User: The target is a bacterial HEPN domain-containing protein: MPANLLIVKAKRFIQSANVLEKDGDYDSAASRLYYAMFFIAQVLLDTKSIAYSSHKAVISGFGQHFVKTGEFDPRFHRALISGFGRRQLGDYAVESGLQRSDIEAMRKDVEAFLASAQEWVKQAS
The starting design is a 66-residue minibinder: NRAEIRHRIRQLRLDIPLLKRFAYDDKGLENDGGGDAEQMKAFLIEVYEDDAREYRAEIRELQALL

In silico complex, binder last:
């Protein structure tokens, strides 16, 4: 999928998460925020002509190619891993563990990640 | 404030086992293109060890503020 379409999709997922949080559906909101970050990581890897077929490889590759290099803040890699793990738990576990404050913290990370990625893409072009 | 400190401690405590599971669970790398799954696993284990150490230190510092 072209990188600009992935950024548009990431923005749409963030807006969907806002609606779901307002409705009190924190599991769905967290899922949308995770996918927004996942799409952003794919955009960044694409700028270096790197593509992976699995979620874990995308997350690891982002860490290796953008965080280990010092180009992106480690907080974004940590947020991806946390979001991935929480999404997996929500598939099989009782969902009583996520609170509104968790979603607000995730949103701050996702919005910062989007802003950093958009600046990166702007300068790489 | 104390509510923000307690929230951060909770977040860090929940994230440590997620970092560990992500690093040690081989599921999701078995069909990766490029054949570098072992290098990715080694990298993720390093990330887990470094971050868990940092998180535990941060938890101790935050607890001292309460």
């Amino acid at each position: 999928m072209p990188a600009n379409l992935l950024i548009v999709k990431a923005k749409r997922f963030i807006q969907s998460a806002n609606v779901l949080e307002k409705d009190g559906d924190y599991d769905s909101a967290a899922s949308r925020l995770y996918y927004a970050m996942f799409f952003i990581a794919q955009v960044l890897l694409d700028t270096k002509s790197i593509a992976y077929s699995s979620h874990k490889a995308v997350i690891s590759g982002f860490g290796q190619h953008f965080v280990k290099t010092g180009e992106f803040d480690p907080r974004f890699h940590r947020a991806l891993i946390s979001g991935f793990g929480r999404r997996q738990l929500g598939d099989y576990a009782v969902e009583s563990g996520l609170q509104r404050s968790d979603i607000e913290a995730m949103r701050k990370d996702v919005e910062a990640f989007l802003a950093s990625a958009q600046e990166w893409v702007k300068q790489a072009s | 404030n104390r509510a923000e400190i307690r929230h951060r401690i909770r977040q860090l405590r929940l994230d440590i086992p997620l970092l560990k599971r992500f690093a040690y669970d081989d599921k999701g790398l078995e069909n990766d293109g490029g054949g570098d799954a072992e290098q990715m696993k080694a990298f993720l284990i390093e990330v887990y060890e470094d971050d868990a150490r940092e998180y535990r230190a941060e938890i101790r510092e935050l607890q001292a503020l309460l």
How does it sit?

Model: Two helices and their connecting loop meet the target. On helix 1, F22 nestles among target K56, I59, I81 and F84, while D15 pairs with target R86. The loop follows target Y52 to A57, and helix 2 reaches from target Y52 to R78. All structures and binding effects here are computed, not measured.

User: What does D36E do in helix 2?

Model: Predicted binding is improved, and this mutant becomes the current lead. D36 has no stable partner, whereas E36 hydrogen-bonds to target Y52 and H65 and rests against Y52. The extra methylene probably brings the carboxylate within reach.

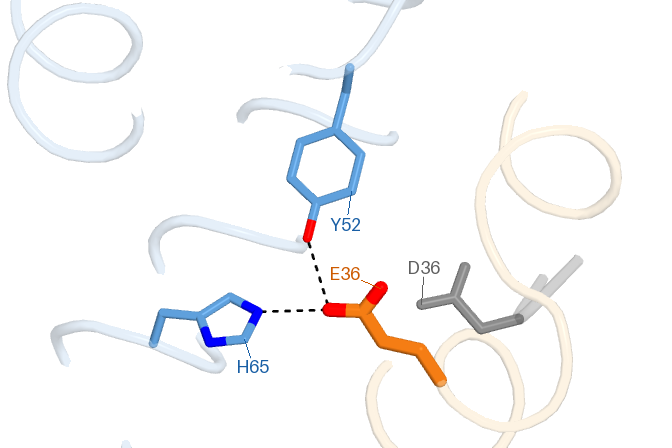
D36E beside target Y52 and H65, with the old side chain gray, the new one orange and target residues blue. Dashes in these pictures mark polar contacts in a single prediction; a bond that most other predictions lack is treated as absent in the text.

User: And D15Y, in helix 1?

Model: The predicted effect is negative, so D15 stays. Aspartate hydrogen-bonds to target S82 and forms a salt bridge with R86. Tyrosine leans on S82 and bonds to the target's R78 backbone, apparently a poor exchange for the charge pair.

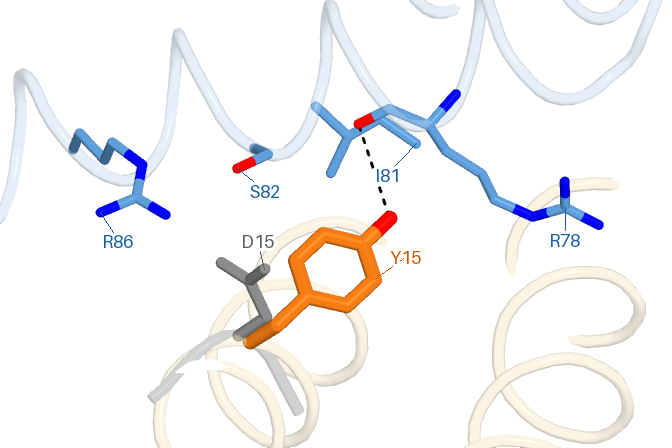
D15Y with target R78, S82 and R86.

User: How about F43V, in helix 2?

Model: It comes out behind in the prediction. The ring lies against target G63, V67 and K68, while valine makes no lasting contact and seems too short for this patch.

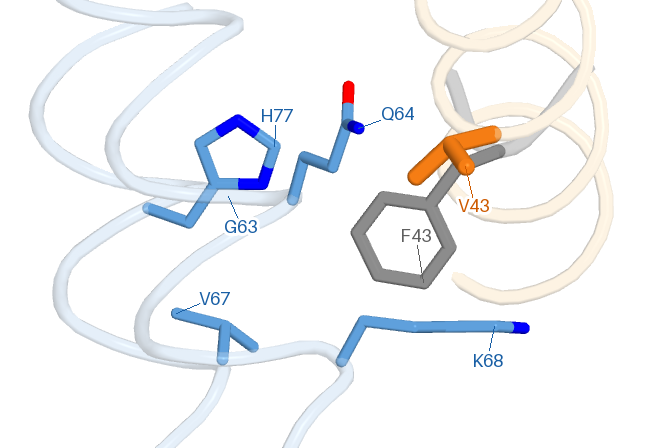
F43V with target G63, V67 and K68.

User: What about V47N, one turn along?

Model: This mutant is a poorer predicted binder than the current lead. Both side chains only graze target H77, so the local contacts do not explain the drop.

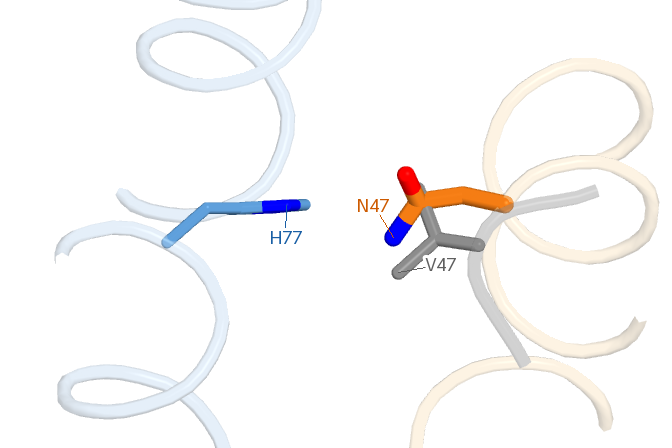
V47N beside target H77.

User: What happens with F22E, in helix 1?

Model: Predicted binding is greatly reduced. The backbone hydrogen bond to target K56 survives, but packing against K56, I59 and I81 goes, leaving glutamate against F84 and G85. A charged group probably suits this largely nonpolar pocket badly.

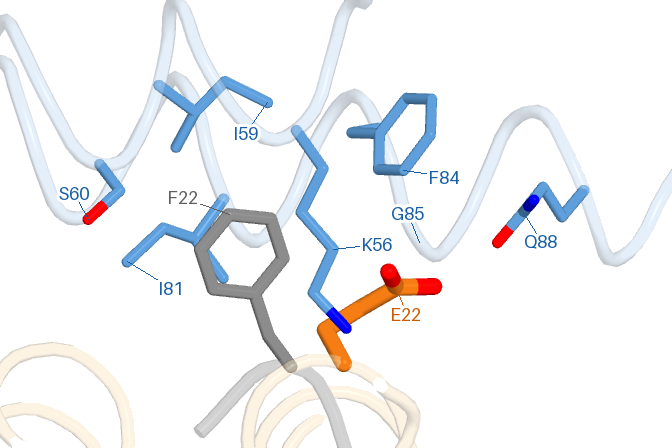
F22E among target K56, I59, I81 and F84.

User: And H7Y, early in that helix?

Model: It is predicted to be damaging. Both rings lie against target Q99 and D102 and hydrogen-bond to D102, but tyrosine trades the bond to Q99 for one to the G97 backbone. The smaller histidine may fit this polar patch better.

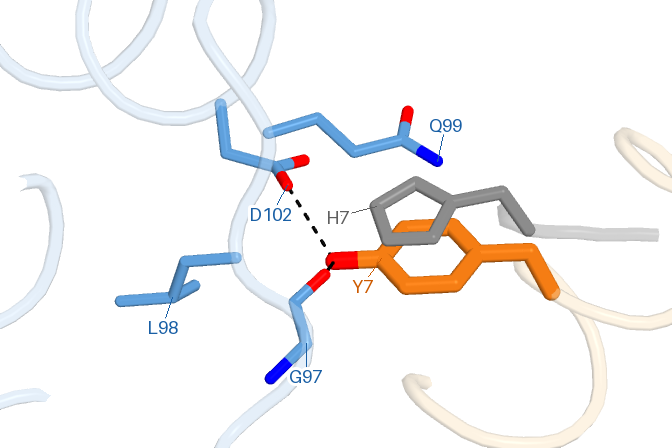
H7Y with target G97, Q99 and D102.

User: What do L19F, R21L and D51T do together?

Model: The predicted effect is positive, and all three join E36 in the current lead. On helix 1, F19 extends leucine's contact with target I81 to R78 and S82, while position 21 has no regular partner either way. On helix 2, T51 replaces the salt bridge to target R78 with a hydrogen bond. Broader packing may help, but no edit can be credited alone.

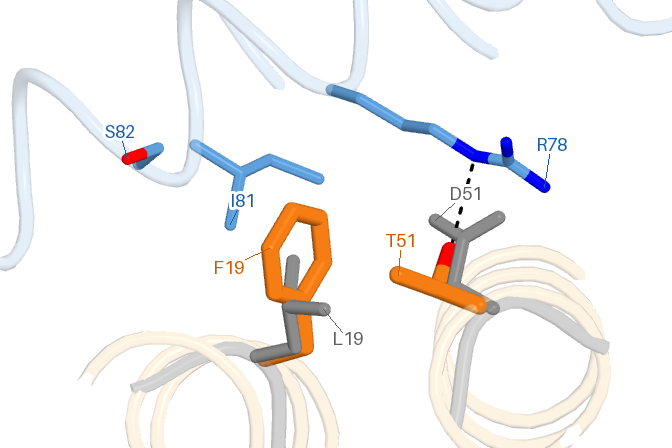
L19F and D51T with target R78, I81 and S82.

User: How does F22V fare?

Model: Predicted binding is reduced. Valine keeps the backbone bond to target K56 and still touches I81 and F84, but loses the packing against K56 and I59. Being nonpolar seems insufficient without the ring's reach.

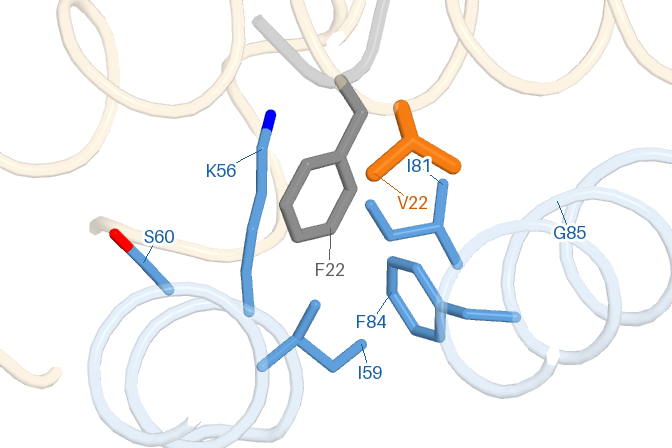
F22V among target K56, I59, I81 and F84.

User: And L18S and F22E, with D32W in the loop?

Model: This mutant comes out far behind in the prediction. In the current lead, L18 covers target G85, R86 and L89, F22 fills its pocket and D32 touches target A57. The mutant cannot be placed reliably, so its contacts are unknown, though removing two neighboring hydrophobic side chains is a plausible cause.

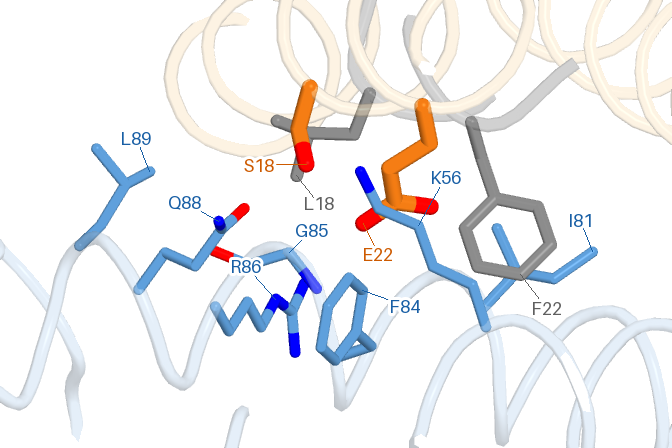
F22E and L18S with target K56, F84, G85 and L89.

User: What about F22W, L44M and E54Q?

Model: The combination is predicted to be damaging. W22 keeps phenylalanine's partners and adds target S60 and H77, and M44 settles against S60, which leucine only brushes. Q54, however, gives up the salt bridge to target R78. That loss or crowding by tryptophan could be responsible.

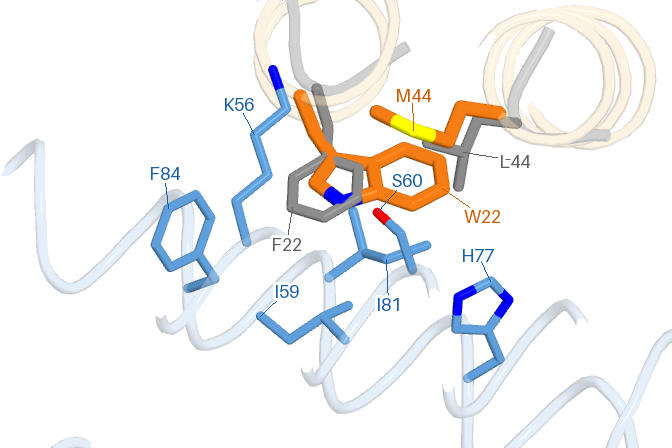
F22W and L44M with target K56, S60, H77 and I81.

User: And Q39T, M40T and T51W, all in helix 2?

Model: The predicted effect is negative. T39 loses the hydrogen bond to target Q64, and T40 keeps target S60 but leaves Y52 and Q64. W51 spreads over target H77, R78 and I81 without threonine's hydrogen bond. The added bulk apparently cannot offset these losses.

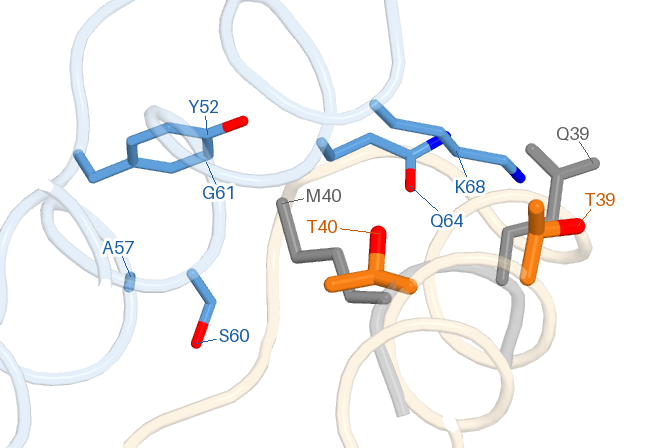
M40T and Q39T with target Y52, S60 and Q64.

User: How do H7N, F19H and D25W fare?

Model: They give a poorer predicted binder. N7 bonds to target S101 instead of Q99 and D102, and H19 holds target R78 and I81 but loses S82. In the loop, W25 preserves the backbone bond to target K56. The helix 1 losses may matter, though the edits cannot be separated.

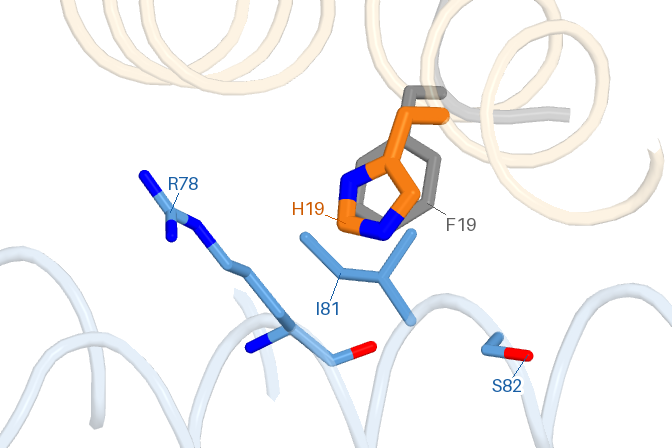
F19H with target R78, I81 and S82.

User: What about F22E, D32R and F43W?

Model: Predicted binding is reduced. Here E22 forms a salt bridge with target K56 and bonds to S60, but loses I59 and F84. R32 moves from target A57 to Y52 and the A51 backbone, while W43 keeps target V67 and K68 but loses G63 and H77. The new polar links seem not to replace the lost packing.

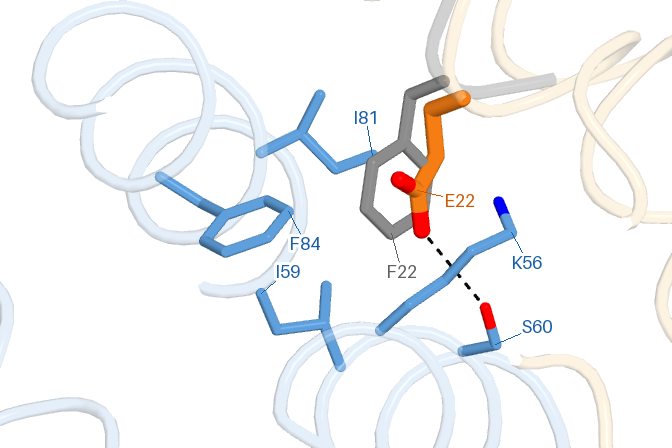
F22E with target K56, I59, S60 and F84.

User: And M40L alone?

Model: Predicted binding is essentially unchanged, so M40 stays. Leucine retains target S60 and Q64 but not Y52. Nearby, binder L44 gains contact with target S60 and binder Q39 loses its bond to target Q64, shifts that may balance out.

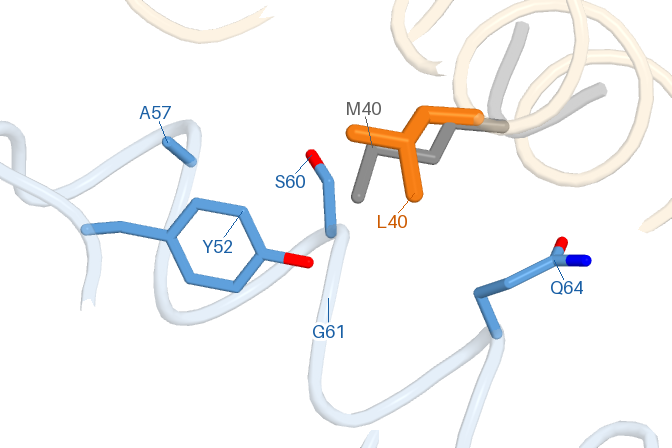
M40L with target Y52, S60 and Q64.

User: What do E36K, F43Y and T51N do?

Model: They come out behind in the prediction. K36 loses the hydrogen bonds to target Y52 and H65, and N51 touches target R78 without bonding to it. Y43 adds a bond to the target's G63 backbone and exchanges V67 for Q64. The charge reversal is a reasonable suspect, given D36E, but it is not isolated.

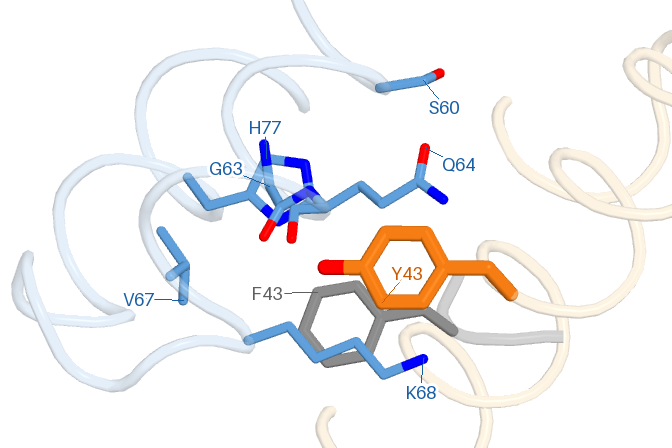
F43Y with target G63, Q64, V67 and K68.

User: How about L18H?

Model: It is predicted to be tolerated, with no clear gain, so L18 stays. Histidine keeps target G85 and L89 while losing R86, and binder Q11 loses its bonds to target R86 and S96. The contacts do not explain why this costs so little.

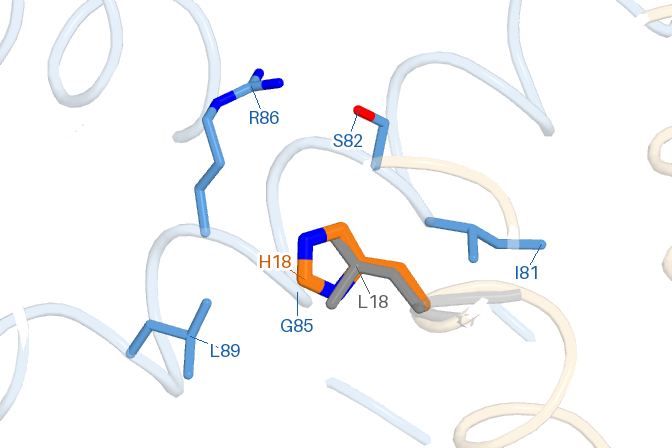
L18H with target G85, R86 and L89.

User: And D32V, in the loop?

Model: It is predicted to be advantageous and enters the current lead. Aspartate sits against target A57, whereas valine lies against Y52. A small nonpolar side chain plausibly suits that aromatic ring.

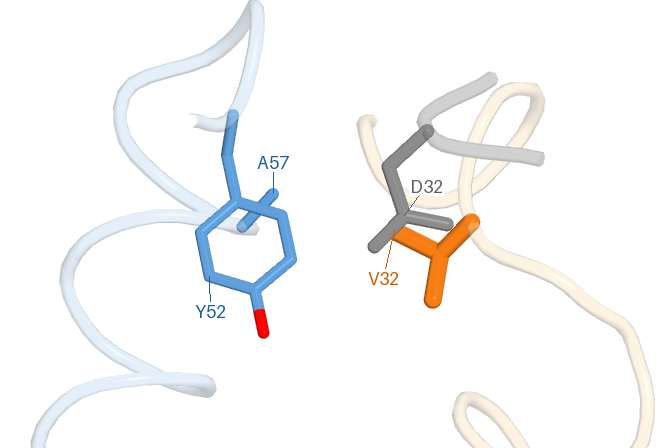
D32V with target Y52 and A57.

User: What does F19Y do?

Model: The predicted effect is about neutral, so F19 stays. Tyrosine keeps target R78 and I81, loses S82 and adds a hydrogen bond to the R78 backbone, apparently an even trade.

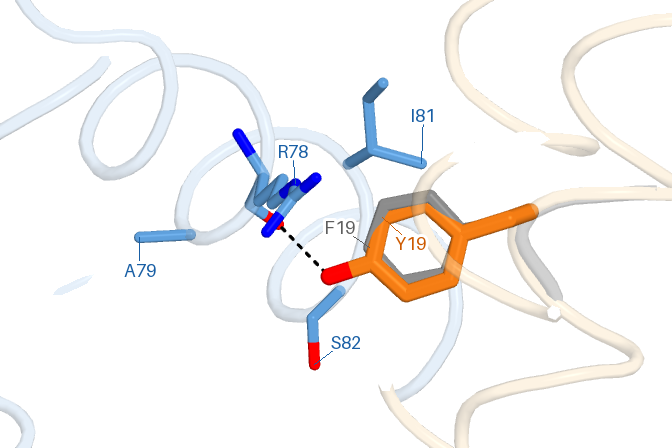
F19Y with target R78, I81 and S82.

User: Which design is best overall?

Model: The mutant carrying L19F, R21L, D32V, D36E and D51T, a far better predicted binder than the start, with a confidently modelled interface: NRAEIRHRIRQLRLDIPLFKLFAYDDKGLENVGGGEAEQMKAFLIEVYEDTAREYRAEIRELQALL

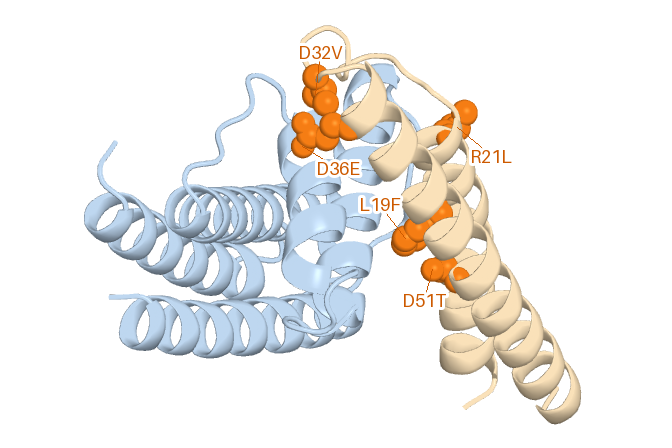
The whole final complex, with the target pale blue, the binder pale orange and side chains that differ from the start as orange spheres.

User: What does this target want from a binder?

Model: The predictions favor phenylalanine at binder position 22, among target K56, I59, I81 and F84, and at 43, across target G63, V67, K68 and H77. Every mutant replacing either falls behind. Around them, they favor phenylalanine or tyrosine at 19 and valine at 32, and accept leucine or histidine at 18 and methionine or leucine at 40.

Among polar residues, they favor H7 facing target Q99 and D102, D15 facing target S82 and R86, and E36 reaching target Y52 and H65. T51 and E54 hold target R78, though the evidence for them, and for F19 over leucine, comes from combined edits.

They argue against a charge at 22, shrinking 22 or 43, tyrosine at 7 or 15, and asparagine at 47. Every mutant adding tryptophan also falls behind, though always alongside other edits, so extra bulk is no guarantee of stronger predicted binding.